Substitutions in a minibinder against a Terrabacter protein

The surface this binder covers combines a hydrophobic patch of strands and loops, a basic rim, and a helical flank bearing aliphatic side chains and tryptophans. It belongs to a pyridoxamine 5'-phosphate oxidase N-terminal domain-containing protein from Terrabacter. All structures and binding outcomes here are computed predictions, not measurements.

Target sequence: MTPAEEVARARFVLLATFRASGEAVSTPVWIVRDDDRLAILTDLDSGKVRRLARDSTVTLVPCTPGGEPTVATPPVRGRALVVTDPDVVRHVWSLVRRKYVVEHAVIRVLGRFRPSWRRWTGPQAVLRLELDDVDA

Starting binder: GPLTPLQLYVITRLIEYIIFLYEQYEDKVDPDDPSDVSDEDKERYREGFLDAAAFRLGLIVAIIKAA

Predicted complex (target, then binder):
């Protein structure tokens, strides 16, 4: 399986973005398939979004929620475009919510008091990915 | 009593999500330029993380007590 195929199948990927110095900063993020594209939902007010505003270069590798790589394939290089269109964000949000079906059910049974998910996240952005053709 | 496989699964997912939220918090408070994130914003992000984590820890405790 190619590195790009491993990324496309993942629930979480370790996303590297780059400081002005060239230093990589890596953060685990949710990745979802949206038709033929890959998208990441993340906080608008975050280091990764600020870094992408200067340098759209990224690398991706499948990981655990804590950022430990889960595959032996090398990281995939690409570019990430930050999208803030509310319709796009809402659409990708719905795709991500499906990943939390079990936790959502437990919350509804044990505690229906606070939607802490919403309180934590604040304004969101979508990263649209263009992966480089590593096989060429 | 002993935890069911479903209860263990839910607890595991809750723990994983707390870890993931911590990673998002770190990215929010680690600016390239110190002026990008104020001390007030860092405190707000810290409180948001702690609140979200505490809620999920409360759910974990509730599941354990129900067993």
């Amino acid at each position: 399986m190619t590195p790009a195929e491993e990324v496309a199948r993942a629930r979480f990927v370790l996303l590297a973005t780059f400081r002005a110095s060239g230093e990589a900063v890596s953060t685990p993020v949710w990745i979802v398939r949206d038709d033929d594209r890959l998208a990441i939902l993340t906080d608008l007010d975050s280091g990764k979004v600020r870094r992408l505003a200067r340098d759209s270069t990224v690398t991706l590798v499948p990981c655990t929620p804590g950022g430990e790589p889960t595959v032996a394939t090398p990281p995939v290089r690409g570019r990430a475009l930050v999208v803030t269109d509310p319709d796009v964000v809402r659409h990708v949000w719905s795709l991500v919510r499906r990943k939390y079906v079990v936790e959502h059910a437990v919350i509804r049974v044990l505690g229906r008091f606070r939607p802490s998910w919403r309180r934590w996240t604040g304004p969101q952005a979508v990263l649209r990915l263009e992966l480089d053709d590593v096989d060429a | 009593g002993p935890l069911t496989p479903l209860q263990l699964y839910v607890i595991t997912r809750l723990i994983e999500y707390i870890i993931f939220l911590y990673e998002q918090y770190e990215d929010k408070v680690d600016p390239d330029d110190p002026s990008d994130v104020s001390d007030e914003d860092k405190e707000r992000y810290r409180e948001g993380f702690l609140d979200a984590a505490a809620f999920r820890l409360g759910l974990i405790v509730a599941i354990i007590k129900a067993a």

The binder has 67 residues. Its first helix crosses the patch, the following loop meets the rim, and its second helix lies along the flank. Each mutant is made from, and compared with, the best design so far, called the working design.

1. Pro31Asp changes a loop residue that grazes target Arg19 and Arg50, and Phe55Val removes a second-helix ring resting on target Ile107. The pair is predicted to be beneficial and is carried forward. Neither new side chain makes much contact, but the salt bridge to target Arg51 passes from binder Asp32 to Asp30, and binder Lys28 and Asp30 gain backbone hydrogen bonds to target Arg50. A better-seated loop may be the reason, though neither substitution can be credited alone.

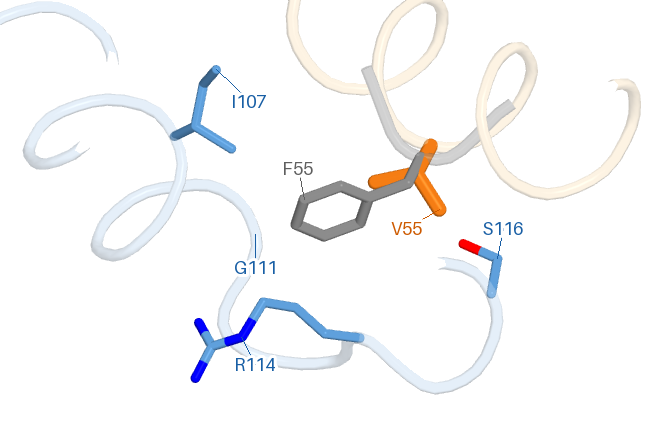
Phe55Val near target Ile107, Arg114 and Ser116, with the old side chain gray, the new one orange and target residues blue. The close-ups each come from a single predicted structure, whose polar contacts are dashed; some don't hold up in repeat predictions, and the text doesn't count them.

2. Leu21Ile and Gly48Leu alter positions on either helix beside target Trp120. With them, Asp27Leu replaces a first-helix carboxylate that hydrogen-bonds to the backbone of target Gly47 and Lys48 and pairs with target Lys48 and Arg51. This mutant is predicted to bind far more weakly. The binder shifts, and although its Leu48 reaches target Trp120, its Leu27 retains only target Thr27. Losing the aspartate's polar network is probably the main cost.

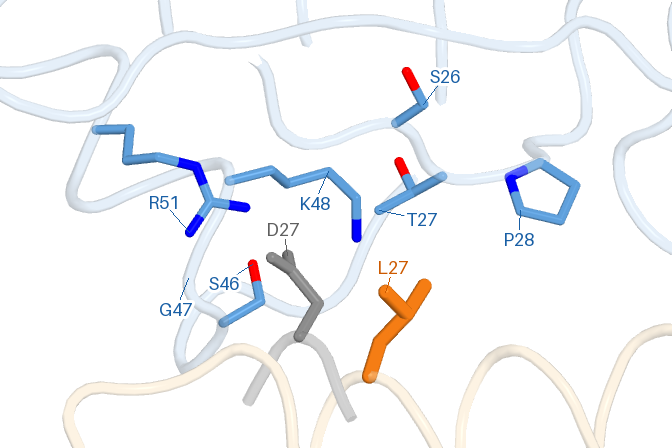
Asp27Leu among target Thr27, Gly47, Lys48 and Arg51.

3. Tyr17Leu, Phe20Leu and Glu23Lys run along the first helix. The tyrosine lies on target Trp30, the glutamate on target Pro28, and the phenylalanine across target Phe12, Pro28, Val29, Trp30 and Pro65. Together they are predicted to stabilize the complex, and all enter the working design. Binder Leu17 adds target Glu103, Leu20 covers less of the patch, and Lys23 stays on the proline. Binder Glu16, Ile19 and Gln24 also gain contacts, suggesting that the whole helix settles more closely.

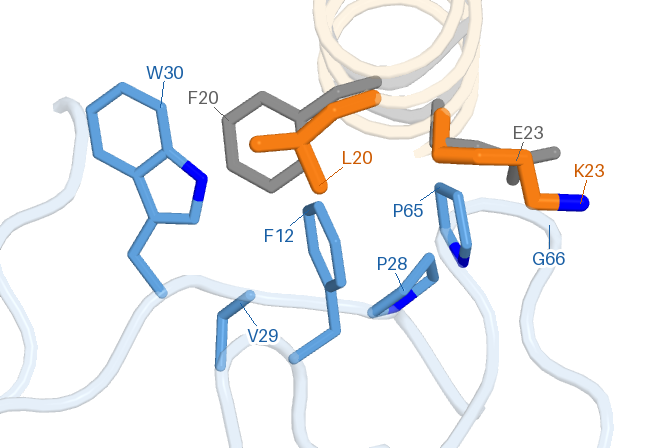
Phe20Leu and Glu23Lys over target Phe12, Pro28, Trp30 and Pro65.

4. Arg13Met, Leu20Glu and Tyr25Leu replace first-helix residues that touch, respectively, target Val102 and Glu103, the hydrophobic patch, and target Trp120. The combination is expected to hurt badly. Binder Met13 keeps only target Glu103, binder Glu20 keeps only target Phe12, and the new leucine finds no lasting partner. Putting a carboxylate against a nonpolar surface is a likely penalty, since it must shed water without compensation.

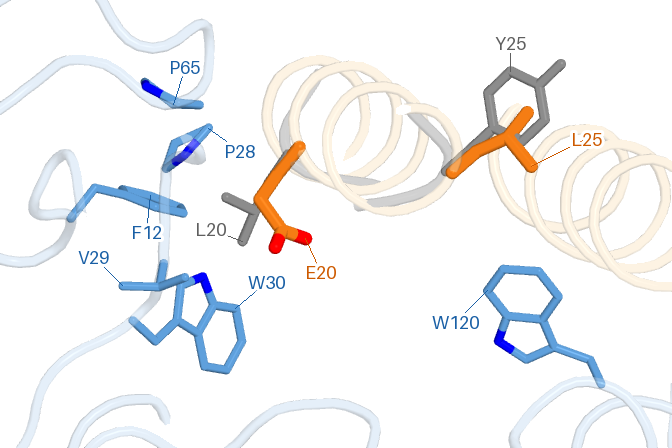
Leu20Glu and Tyr25Leu with target Phe12, Pro28, Trp30 and Trp120.

5. Leu14Arg, Gln24Arg and Asp32Asn come together. In the first helix, the leucine rests on target Val106, while the glutamine hydrogen-bonds to target Lys48 and the Pro28 backbone; the loop aspartate pairs with target Arg19 and Arg54. The set is predicted to be strongly deleterious. No reliable bound arrangement emerges, so new contacts cannot be read. Added bulk and a more positive charge beside the basic rim are plausible causes.

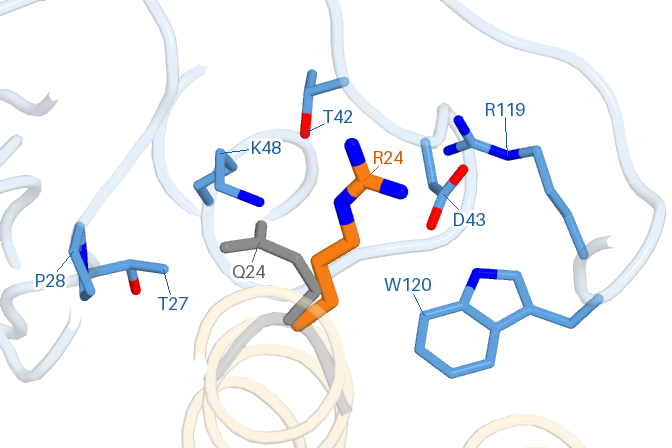
Gln24Arg, superimposed on the earlier design's pose, near target Pro28, Asp43, Lys48 and Trp120.

6. Ile19Met changes a first-helix contact with target Pro65, and Asp51His a second-helix residue currently without a steady partner. Weaker binding is predicted. The methionine only skims target Pro65 and Gly66, the histidine hardly reaches target Ser116 and Trp117, and binder Glu16 leaves target Phe12. Removing an acid from a flank that carries arginines may contribute.

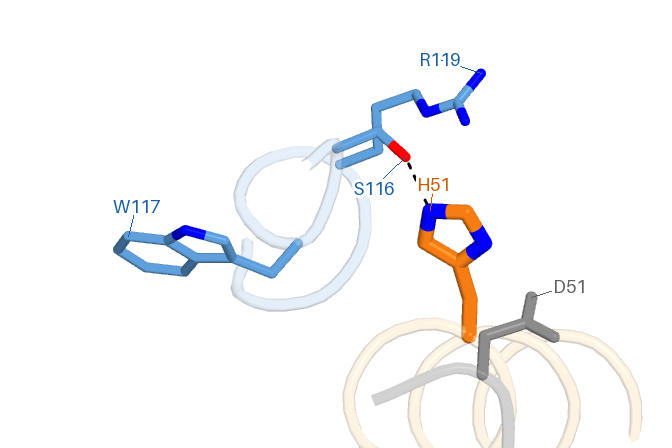
Asp51His beside target Ser116, Trp117 and Arg119.

7. Leu14His, on its own, replaces the leucine lying against target Val106. It is predicted to destabilize the complex. The histidine makes no persistent contact, and binder Glu16 again loses target Phe12. A polar ring is probably a poor match for the valine's methyl groups.

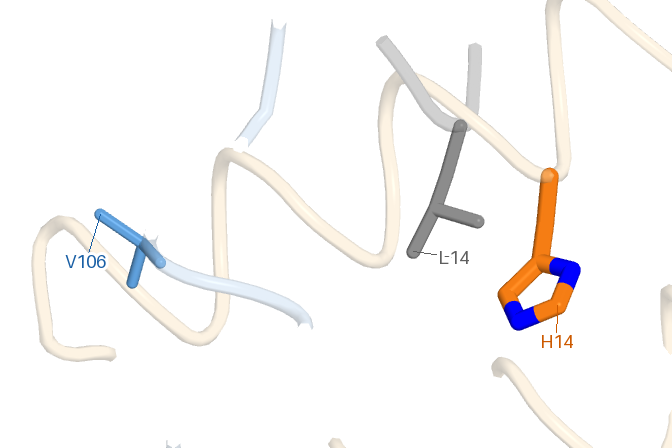
Leu14His next to target Val106.

8. Lys23Val puts a short, branched side chain where lysine lies along target Pro28. This is expected to hurt. Valine still touches the proline, but binder Leu20 no longer does, while some contacts form elsewhere. The contacts give no clear explanation; valine's low helix propensity may matter.

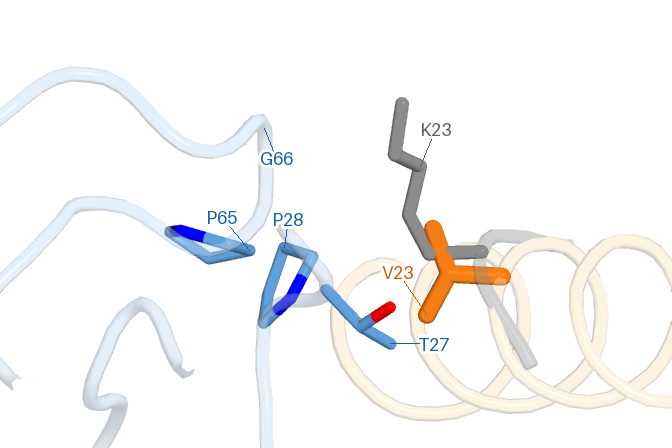
Lys23Val with target Thr27, Pro28, Pro65 and Gly66.

9. Leu14Tyr brings a large aromatic group to the position facing target Val106. The mutant is predicted to bind more weakly. Tyrosine lies against target Ile107 instead, so in this setting the ring may not fit where leucine sits.

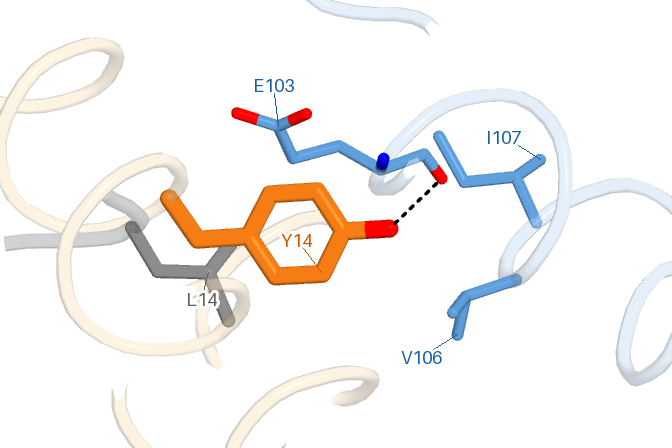
Leu14Tyr near target Glu103, Val106 and Ile107.

10. Lys23Glu reverses the charge over target Pro28, and Gly48Ala adds a methyl where glycine brushes target Trp120. The pair is predicted to be deleterious. Yet the glutamate keeps the proline, the alanine meets the tryptophan, and binder Val55 gains target Arg114. These contacts do not account for the result.

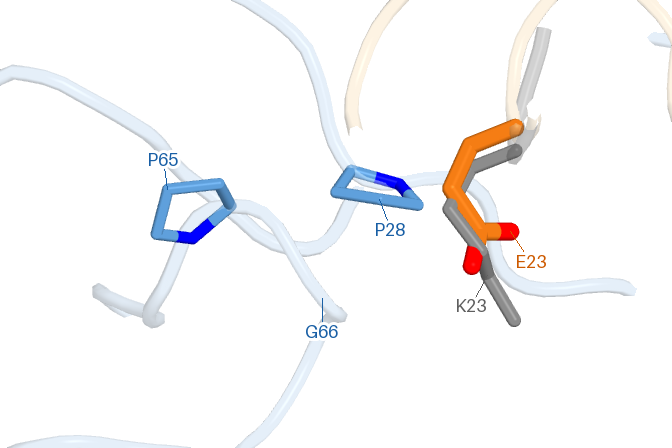
Lys23Glu beside target Pro28, Pro65 and Gly66.

11. Tyr25Phe removes the hydroxyl from a first-helix ring touching target Trp120. The substitution is predicted to be neutral and is not kept. Phenylalanine has no steady hold on the target, which suggests that this particular contact contributes little.

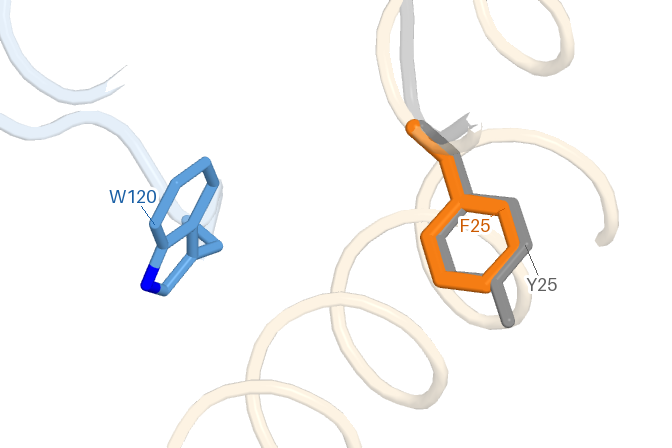
Tyr25Phe next to target Trp120.

12. Arg56Ile replaces a second-helix arginine that only grazes target Ile107 and Trp117. Tighter binding is predicted, and the substitution joins the working design. The isoleucine and binder Leu17 both meet target Val106, binder Leu21 reaches target Trp117, and binder Arg13 regains a salt bridge to target Glu103. A compact hydrophobe probably suits this nonpolar stretch better than a long, charged chain, letting both helices close in.

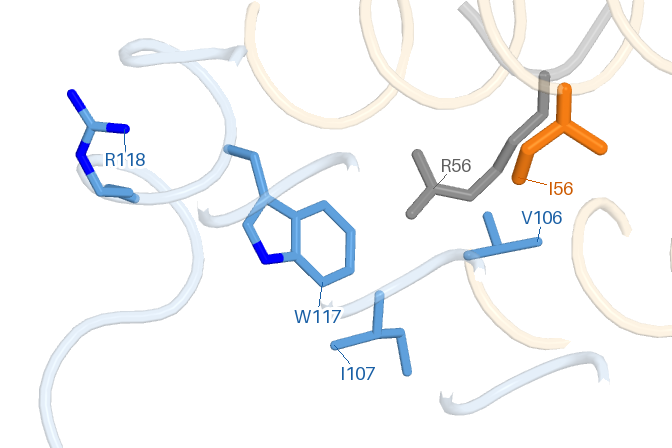
Arg56Ile among target Val106, Ile107, Trp117 and Arg118.

13. Leu20Phe restores the starting ring where leucine covers target Phe12, Pro28 and Trp30. Predicted binding is essentially unchanged, so leucine stays. The ring adds target Val29, but among other adjustments binder Gln24 loses its hydrogen bond to target Lys48. The patch seems to accept either hydrophobe.

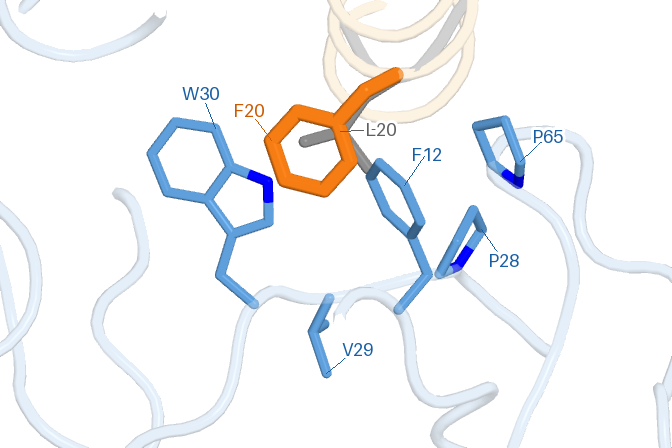
Leu20Phe over target Phe12, Pro28, Val29 and Trp30.

14. Tyr9Met and Leu59Val change helical residues in glancing contact with target Val102 and Val106, respectively, while Asp36Glu lengthens a loop acid lying against target Arg50. The set is expected neither to help nor to hurt, and is left behind. Methionine settles on target Val102 and glutamate pairs with target Arg54, but the valine has no steady contact and binder Arg13 loses its salt bridge. Gains and losses may cancel.

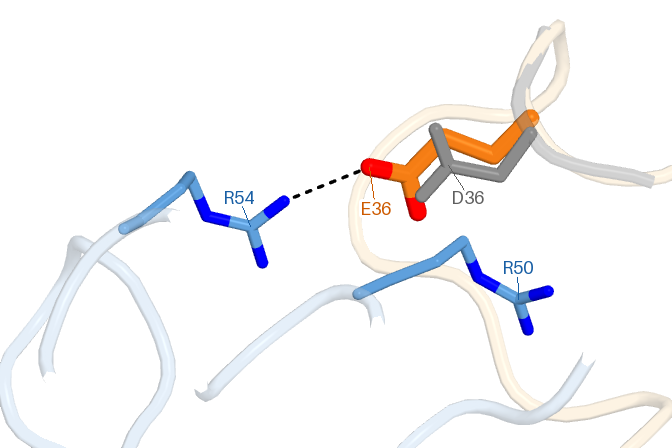
Asp36Glu with target Arg50 and Arg54.

15. Lys23Glu now appears alone at the contact with target Pro28. It is predicted to be neutral, and lysine is retained. Glutamate touches the same proline, suggesting that the methylene groups common to both side chains matter more here than the terminal charge.

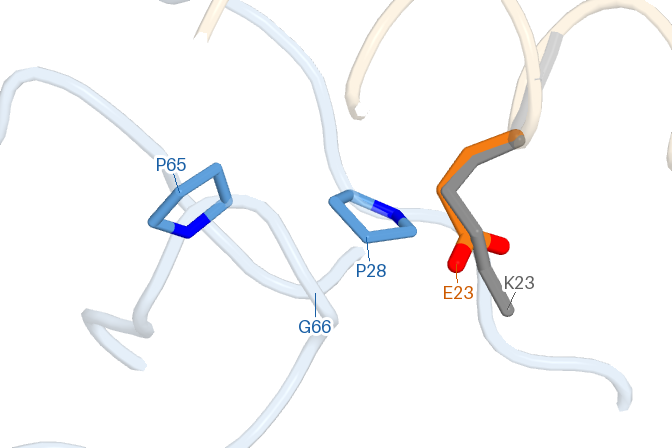
Lys23Glu near target Pro28, Pro65 and Gly66.

16. Leu20Val shortens the residue on the hydrophobic patch, while Tyr45Phe and Phe49Tyr exchange the second-helix rings against target Trp120. The complex is predicted to be about as stable as before, and none is adopted. Valine loses target Trp30, but both rings keep target Trp120, joined by binder Tyr25. That tryptophan appears to accept either aromatic residue.

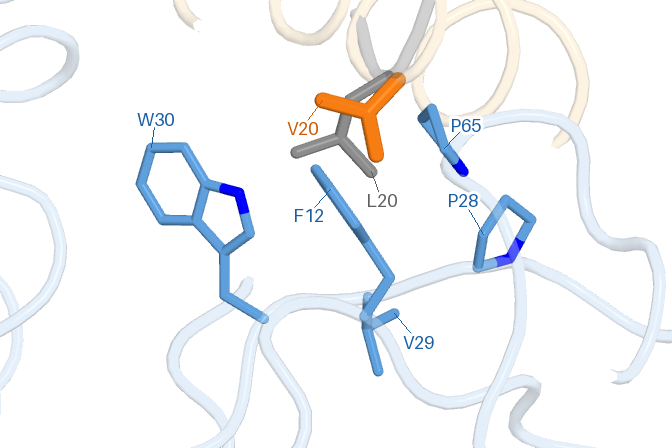
Leu20Val over target Phe12, Pro28 and Trp30.

17. Leu14Tyr returns in a working design whose leucine now only brushes target Val102 and Val106. This time it is predicted to be neutral, and leucine remains. Tyrosine contacts both valines, binder Glu47 pairs with target Arg119, and binder Asp36 leaves target Arg50. The contrast with mutant 9 suggests that Arg56Ile has changed how a ring fits here.

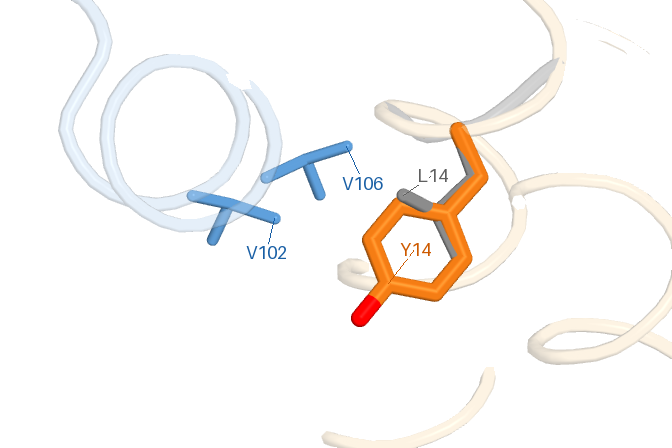
Leu14Tyr beside target Val102 and Val106.

18. Ile19Met, by itself, replaces the branched side chain on target Pro65. No real change in binding is predicted, and it is not taken up. Methionine preserves the proline contact, apparently serving equally well. That points toward Asp51His as the liability in mutant 6, although the background has since changed.

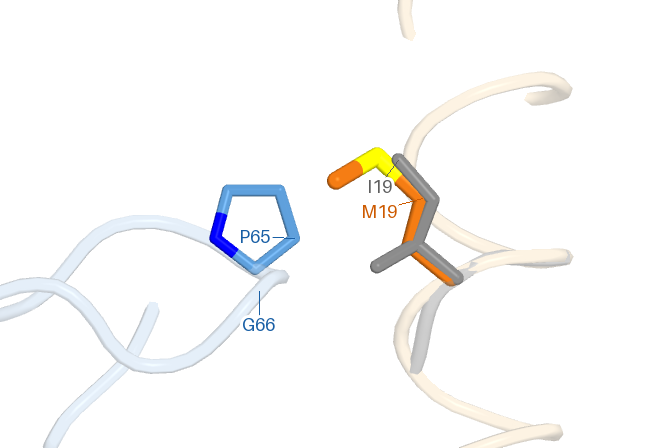
Ile19Met with target Pro65 and Gly66.

19. Gly48Ile adds bulk where the second helix just reaches target Ser116 and Trp120. The effect is predicted to be neutral, so glycine stays. Isoleucine spreads over target Ser116, Trp117, Arg119 and Trp120, but binder Leu21, Lys28 and Asp51 each give up an interaction. Filling this space seems to displace existing contacts.

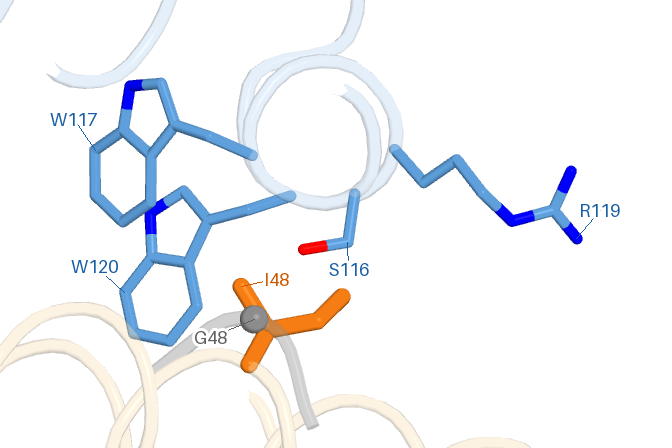
Gly48Ile among target Ser116, Trp117, Arg119 and Trp120.

The best design overall is mutant 12, which carries Tyr17Leu, Phe20Leu, Glu23Lys, Pro31Asp, Phe55Val and Arg56Ile. It is predicted to bind far more tightly than the starting binder, and its interface is modelled with confidence.

Final binder: GPLTPLQLYVITRLIELIILLYKQYEDKVDDDDPSDVSDEDKERYREGFLDAAAVILGLIVAIIKAA

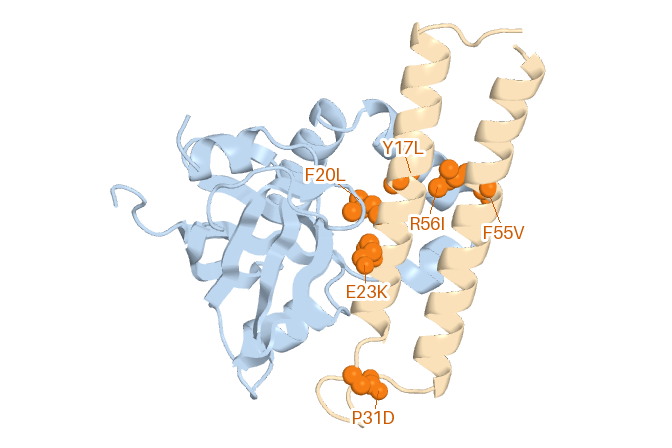
The whole final complex, with the target pale blue, the binder pale orange and side chains that differ from the start as orange spheres.

The predictions favor a binder that offers acids to the basic rim and hydrophobes to the patch and flank. At the rim, binder Asp27 engages target Gly47, Lys48 and Arg51, while binder Asp30 and Asp32 between them pair with target Arg19, Arg51 and Arg54. Nearby, binder Gln24 hydrogen-bonds to target Pro28 and Lys48, and binder Lys28 pairs with target Asp43.

On the patch, the favored arrangement has leucine at binder position 17, leucine or phenylalanine at 20, isoleucine or methionine at 19, and a long side chain of either charge at 23. On the flank, it has binder Leu21 and aromatic rings at 45 and 49 around target Trp120, with binder Val55 and Ile56 farther along. Isoleucine in place of arginine at 56 is the only predicted gain traced to a single substitution.

The predictions argue against histidine at binder position 14 and valine at 23. They also disfavor removing binder Asp27, burying a charge at 20, and bringing arginine toward the rim at 24, though that evidence comes from combined substitutions. Larger side chains that merely add contacts, as at 20 and 48, are not expected to tighten binding.